# A nanobody on the strands of a DUF2283 protein

The surface this nanobody covers is a set of strands and short loops on a DUF2283 domain-containing protein from Cyanophyceae, where nonpolar side chains lie among acidic ones. Every structure here is computed, so read each effect on binding as a prediction rather than a measurement.

Target: MSFQINYDQEVDAAYFRLENETVLDSEEIADGIIVDYNQHNKIVGVELLGVKTINLGNLAVLIPLLPESFKAQIKDFFSLEFKTIEKSTY

Starting nanobody: QVQLVETGGGLVQAGGSLRLSCAASGNTSRILKTGWFRQAPGKQRELVAAITRQGITDYADSVKGRFTISRDNTKGSVYLQMNSLKPEDTAVYYCAASRRFTLLPSNAYWGRGTQVTVSS

Backbone model:
């Protein structure tokens, strides 16, 4: 199972999707957080609109509800984009 | 709040070419994907081709190798070059644009459509 990650810097939007899956439906589950579904209502994509201004509270609540594969990809993405922000606990 | 206007449709003989243009106006800065759907009489509207802001393209199998979608990065206009046209390409062609990475009928802004008729 392969992932694709796409970040558009000009629009500040990121897309995490499973390859070889067709998106049949989409739902914005929180401001700027969209979940894409296939014909079986399985999550096959996550779209983040306004990455740099995303509500971290919404993200923190919603990420644990996503499939584990998406959690890992999203966490890795934010580690790369927010290295200086990922300080020790404070 | 986004308006899409298609131009370039018309009548053409089989084997011919047409170039469709889609101009967008209004609040267009957040459009991530634009594309073309078509609908023949009595048929469901189907995706023909789509392109992202970054230039990633998708094509329906029935048009691969014959149609080319492109985007003007400065103006944001989107074009569909249709070569080797067949009578089964006859349809109303609609420009569609989305603020999502996916282009679905449910998340798109729609143009009014332009008729393409391919005679044998």
């Amino acid at each position: 199972m392969s992932f694709q990650i796409n970040y558009d810097q000009e629009v500040d939007a990121a897309y995490f999707r499973l390859e070889n899956e067709t998106v049949l439906d989409s739902e914005e589950i929180a401001d700027g957080i969209i979940v894409d579904y296939n014909q079986h209502n399985k999550i096959v994509g996550v779209e983040l609109l306004g990455v740099k201004t995303i509500n971290l509270g919404n993200l923190a609540v919603l990420i644990p509800l996503l499939p584990e594969s998406f959690k890992a990809q999203i966490k890795d993405f934010f580690s790369l984009e927010f290295k200086t922000i990922e300080k020790s606990t404070y | 709040q986004v308006q899409l206007v298609e131009t370039g449709g018309g009548l053409v003989q089989a084997g011919g070419s047409l170039r469709l243009s889609c101009a967008a106006s209004g609040n267009t800065s957040r459009i991530l994907k634009t594309g073309w759907f078509r609908q023949a009489p009595g048929k469901q509207r189907e995706l023909v081709a789509a392109i992202t802001r970054q230039g990633i393209t998708d094509y329906a199998d029935s048009v691969k190798g014959r149609f080319t979608i492109s985007r003007d990065n400065t103006k944001g206009s989107v074009y569909l070059q249709m070569n080797s046209l067949k009578p089964e390409d006859t349809a109303v062609y609609y420009c569609a644009a989305s603020r999502r990475f996916t282009l679905l009928p449910s998340n798109a802004y729609w143009g009014r459509g332009t008729q393409v008729t391919v005679s044998s």

Numbering runs sequentially along each chain, without an antibody scheme. Each step makes substitutions in the binder and is compared with the incumbent, the best design so far.

## Polar and nonpolar contacts across the loops

Problem: Binder R53 in CDR2 forms salt bridges with target D8 and E10, and R100 in CDR3 rests on target I34. Would R53Y with R100Y hurt the binder's grip?

Solution: Yes, predicted binding is far weaker. The variant cannot be placed reliably on the target. Losing two positive charges near an acidic surface may matter, but the substitutions cannot be separated.

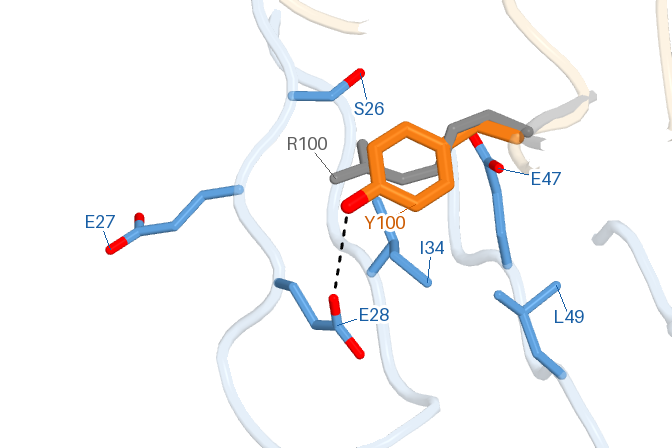
R100Y near target E28, I34 and E47, with the old side chain gray, the new one orange and target residues blue. These views use one predicted model apiece and draw its polar contacts as dashes; the description keeps to bonds found in a majority of the models.

Problem: Binder R30 in CDR1 hydrogen-bonds to the backbone of target V11, while L104 in CDR3 lies against target V23 and D25. Is the R30K, L104V variant a stronger binder than the incumbent?

Solution: No, it is predicted to be weaker. K30 only grazes V11, and V104 only grazes target V23 and L24. Either shorter side chain may fall short of its partners.

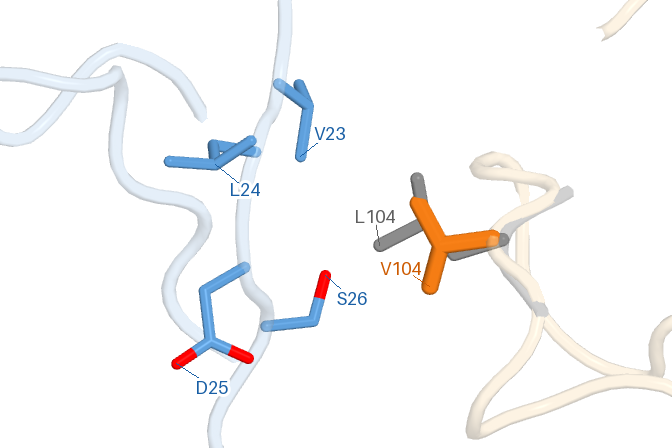
L104V beside target V23, L24 and D25.

Problem: Binder Q54 in CDR2 hydrogen-bonds to target N6 and the Y7 backbone. T102 in CDR3 touches target Y15 and V23 and hydrogen-bonds to E47. Does Q54H with T102R lose affinity?

Solution: Yes, the predicted loss is large, and no dependable binding arrangement emerges. Arginine may be too long for threonine's space, or histidine may miss glutamine's bonds.

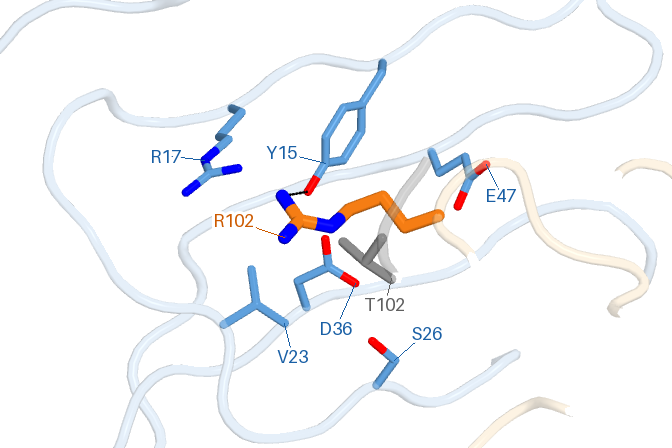
T102R among target Y15, V23, D36 and E47.

Problem: Binder R100 meets target I34, and L104 meets target V23 and D25. Should I worry that R100H with L104E might wreck binding?

Solution: Yes, binding is predicted to worsen sharply, and the complex's geometry becomes uncertain. The pair removes a positive charge and adds a negative one where leucine met D25, which plausibly suits this acidic surface poorly.

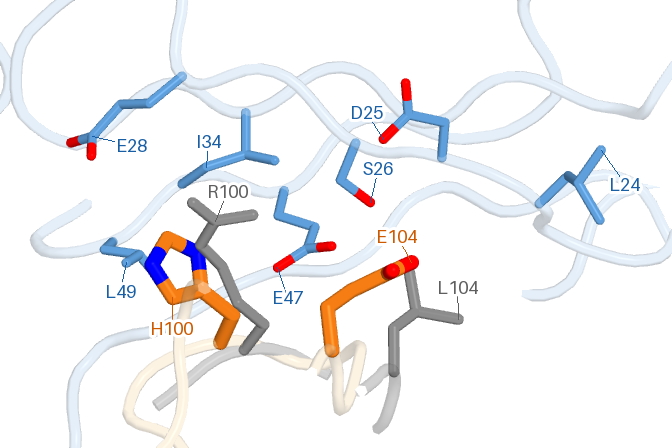
R100H and L104E near target D25, E28, I34 and E47.

## The CDR3 tip and its surroundings

Problem: Binder T102 sits against target Y15 and V23, with a hydrogen bond to E47. In your view, does T102V make the binder stick better?

Solution: Yes, predicted binding improves, and this becomes the incumbent. V102 keeps the Y15 and V23 contacts without the hydrogen bond. Valine resembles threonine with a methyl replacing the hydroxyl, so a compact nonpolar fit appears to be worth more here than that bond.

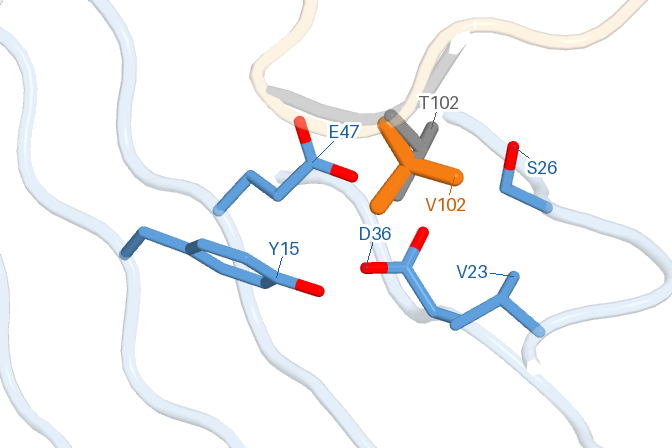
T102V beside target Y15, V23 and E47.

Problem: Binder L32 in CDR1 touches target D8, V11 and A13. F101 in CDR3 covers target A13, A14, Y15 and E47, and its backbone hydrogen-bonds to E47. How would binding shift with L32P and F101L?

Solution: It is predicted to weaken. P32 loses A13, while L101 reaches target N6 and D8 but lets go of E47. Binder Q54 trades its bond to target Y7 for one to D8, and binder K33 approaches the like-charged target R17. The interface seems to shift, and either substitution could be responsible.

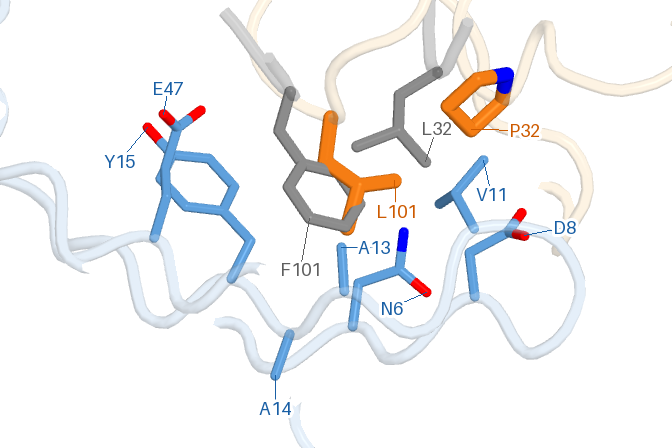
F101L and L32P near target D8, V11, A13, Y15 and E47.

Problem: Binder T57 in CDR2 has no steady target contact, while F101 covers target A13 through Y15 and E47. Would T57A with F101W hurt the binder's grip?

Solution: No, the modelled grip improves, and both substitutions enter the incumbent. W101 keeps phenylalanine's contacts, extends to target N6 and D8, and hydrogen-bonds to the A14 backbone, although binder Q54 loses its bond to N6. A57 stays clear of the target. Tryptophan's broader ring and NH donor are a plausible explanation, but this step does not isolate them.

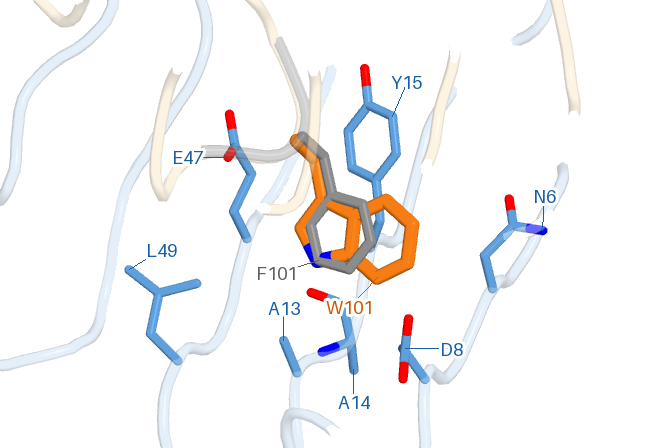
F101W against target N6, D8, A13, A14, Y15 and E47.

## Around the target's E10 and V11 loop

Problem: Binder S29 in CDR1 only brushes target V11. Is S29L a stronger binder than the incumbent?

Solution: No, the two are predicted to be about equivalent, so the incumbent stays. Leucine also just brushes V11, apparently finding little surface to bury.

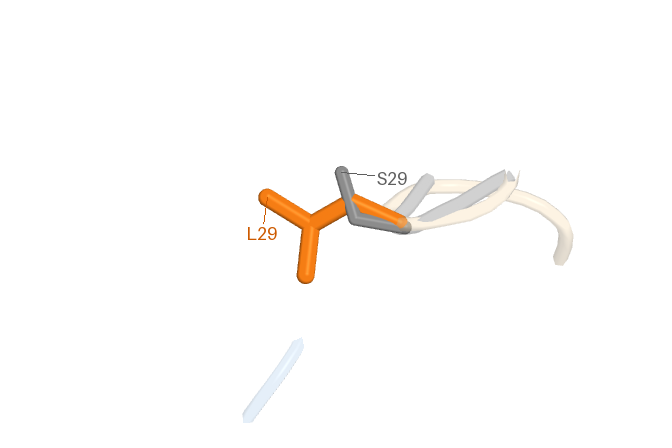
S29L, with no target residue near enough to draw.

Problem: Binder R53 now forms a salt bridge with target D8 and touches E10 and V11. R99 in CDR3 skims target L49. Does R53H with R99Y lose affinity?

Solution: No, it gains predicted affinity and becomes the incumbent. H53 hydrogen-bonds to D8 and nestles against D8, E10 and V11, while Y99 still only skims L49. A compact polar ring may fit this loop well, though the gain belongs to the pair. The salt bridge seems dispensable.

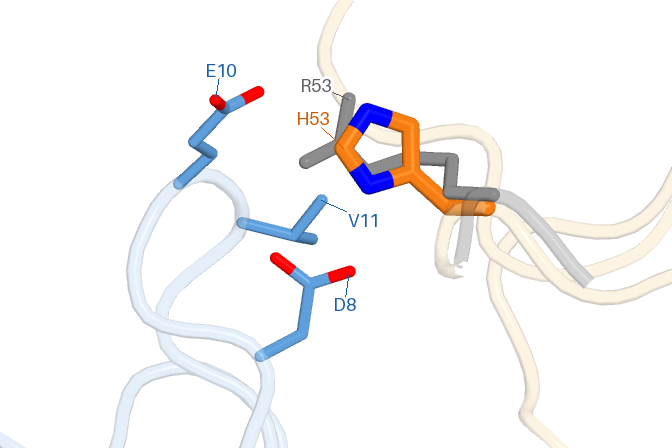
R53H beside target D8, E10 and V11.

Problem: Binder S29 lies at the fringe of target V11. Is there reason to fear that S29N spoils binding?

Solution: No, it seems to leave predicted binding alone, and serine stays. Asparagine is just as marginal, its amide finding no target partner.

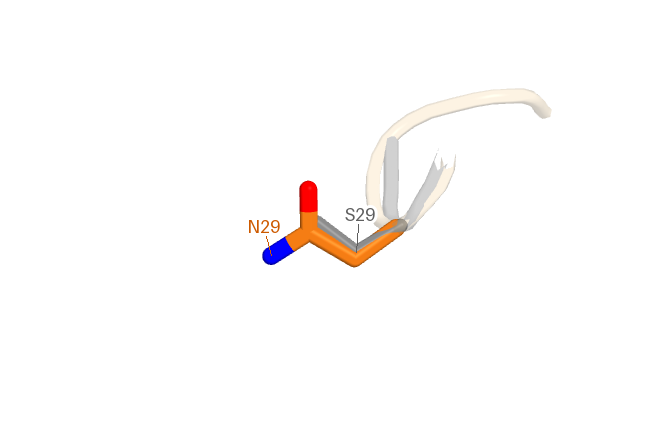
S29N, with no target residue in drawing range.

Problem: Binder I31 in CDR1 makes glancing contact with target V11. Would you say I31V makes the binder stick better?

Solution: No, computed binding stays roughly where it was, and isoleucine is kept. Valine makes the same faint contact, so the removed carbon probably contributes little.

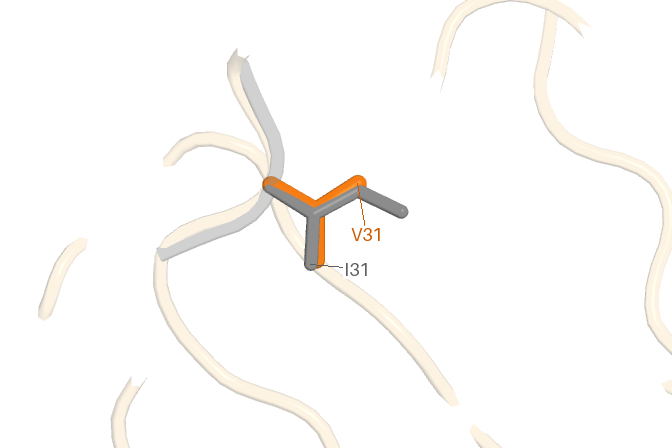
I31V, with no target residue close enough to show.

Problem: Binder S29 hardly reaches target V11. How would binding shift with S29E?

Solution: It is not expected to shift much, and the incumbent stands. Glutamate hardly reaches V11 either, and its charge probably stays too far from the target's acids to matter.

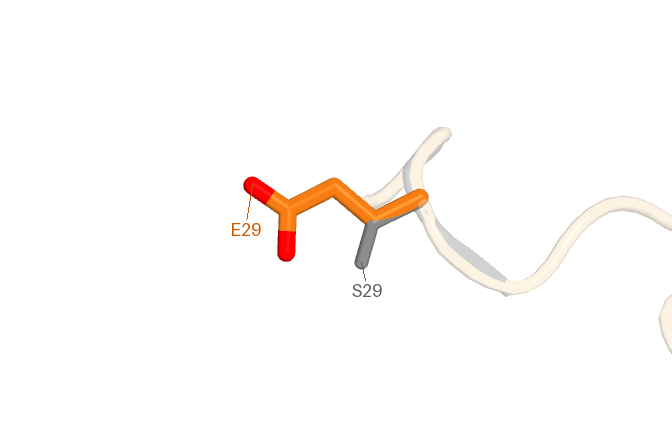
S29E, shown without target residues because none is near enough.

Problem: Binder S29 has only its light touch on target V11. Would S29D hurt the binder's grip?

Solution: No, predicted binding holds steady, and serine remains. The shorter acid touches V11 just as lightly, consistent with a position facing mostly solvent.

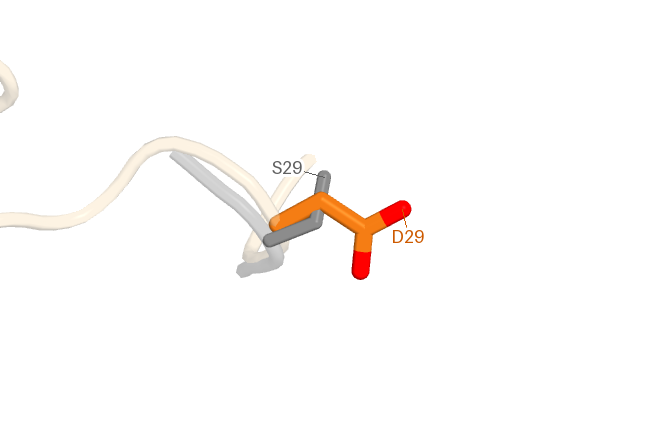
S29D, with no target residue nearby to draw.

Problem: Binder S29 sits just within reach of target V11. Is S29G a stronger binder than the incumbent?

Solution: No, it is modelled as about equivalent and is not adopted. Glycine keeps the marginal contact, suggesting that the interface needs no side chain here.

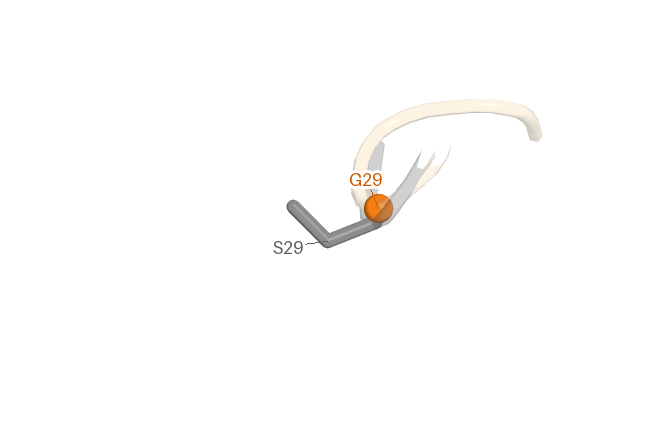
S29G, with no target residue close enough to appear.

## The strand face and its flanks

Problem: Binder W101 spans target N6, D8, A13, A14, Y15 and E47, with hydrogen bonds to A14 and E47. Does W101K lose affinity?

Solution: Yes, a great deal of predicted affinity is lost, and the binder has no trustworthy placement. Despite the acids nearby, a thin charged chain probably cannot replace a broad ring over the alanines and tyrosine.

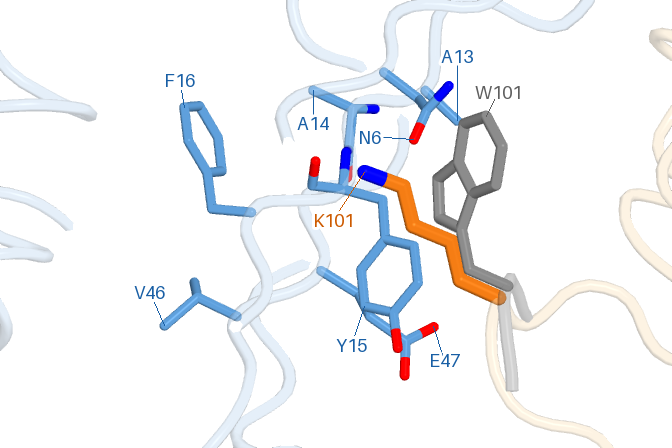
W101K, laid onto the earlier design's pose, near target N6, A13, A14, Y15 and E47.

Problem: Binder R30 by now only grazes target V11, while L32 contacts target D8, V11 and A13. Should I be worried about R30Q with L32I?

Solution: No, predicted binding is about unchanged, and the incumbent stays. Q30 remains peripheral, and I32 loses D8 but keeps V11 and A13. Those nonpolar contacts may be what position 32 chiefly supplies.

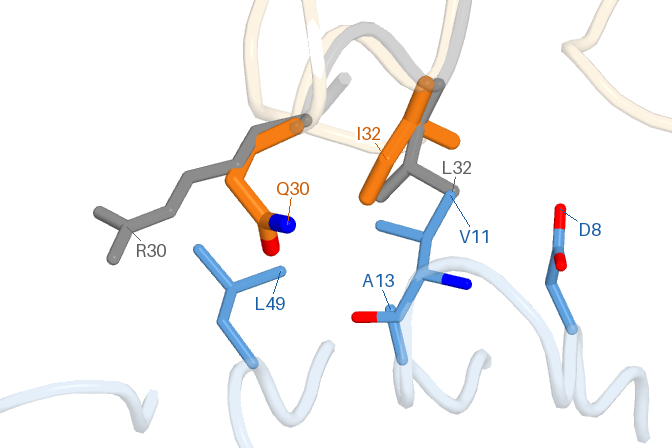
L32I and R30Q, with target D8, V11, A13 and L49.

Problem: Binder L32 lies against target D8, V11 and A13, and R100 against target I34. Do you think L32M with R100H makes the binder stick better?

Solution: No, predicted binding is far worse. M32 loses A13, while H100 still touches I34, so the contacts hardly explain so large a drop. Every replacement of R100 accompanies a large predicted loss, hinting that its charge or reach matters, but each comes with another substitution.

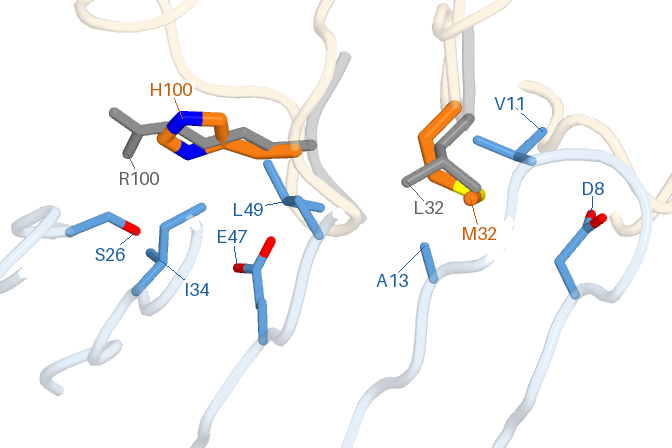
L32M and R100H near target V11, A13, I34 and E47.

Problem: Binder W101 covers the target from N6 and D8 across A13 through Y15 to E47, and bonds to the A14 backbone. How would binding shift with W101H?

Solution: It is predicted to weaken, so tryptophan stays. H101 adds a hydrogen bond to E47 but loses D8 and A14. Binder R100 gains salt bridges with target D36 and E47, while binder L104 leaves target D25. The new polar contacts apparently cannot repay the smaller ring's lost coverage.

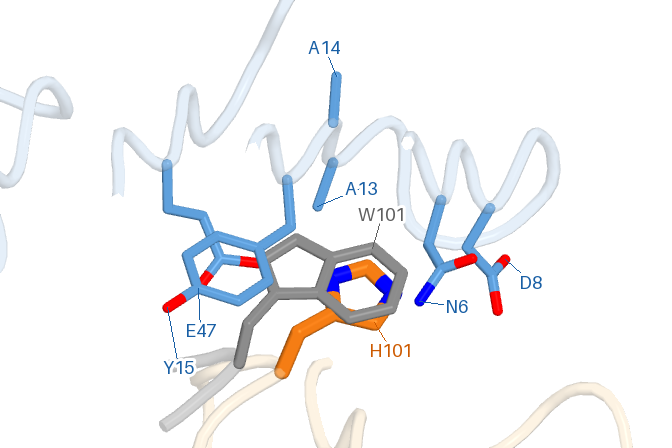
W101H beside target N6, A13, Y15 and E47.

## What this target wants

The best design overall comes from step 9 and carries R53H, T57A, R99Y, F101W and T102V. It is predicted to bind far better than the starting nanobody, with a confidently modelled interface.

Final nanobody: QVQLVETGGGLVQAGGSLRLSCAASGNTSRILKTGWFRQAPGKQRELVAAITHQGIADYADSVKGRFTISRDNTKGSVYLQMNSLKPEDTAVYYCAASYRWVLLPSNAYWGRGTQVTVSS

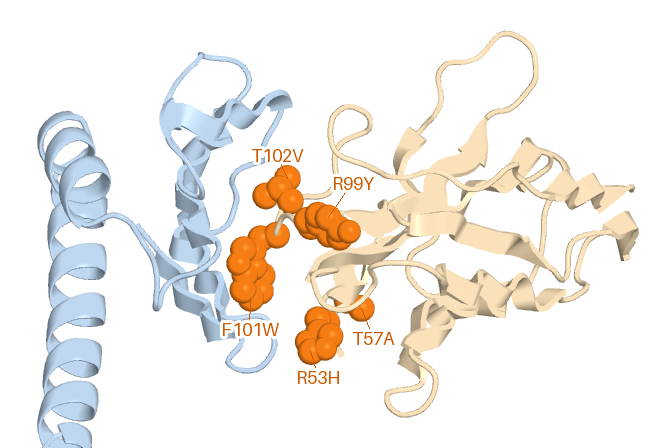
The whole final complex, with the target pale blue, the binder pale orange and side chains that differ from the start as orange spheres.

The predictions favor a large aromatic at binder position 101, ideally tryptophan, covering target A13, A14 and Y15 and hydrogen-bonding to A14 and E47. Beside it, position 102 does best with compact, nonpolar valine against target Y15 and V23. Leucine or isoleucine at 32 covers target V11 and A13, while histidine at 53 and glutamine at 54 supply hydrogen bonds to target D8 and the Y7 backbone. Binder R100 and L104 look worth keeping, though the evidence comes only from paired substitutions.

Binder position 29 accepts varied side chains with little predicted effect, as 31 accepts valine. The predictions argue against lysine or histidine at 101 and, less directly, against a long side chain at 102 or an acid at 104. Although this surface is acidic, they favor close coverage of its nonpolar center over simply adding positive charge.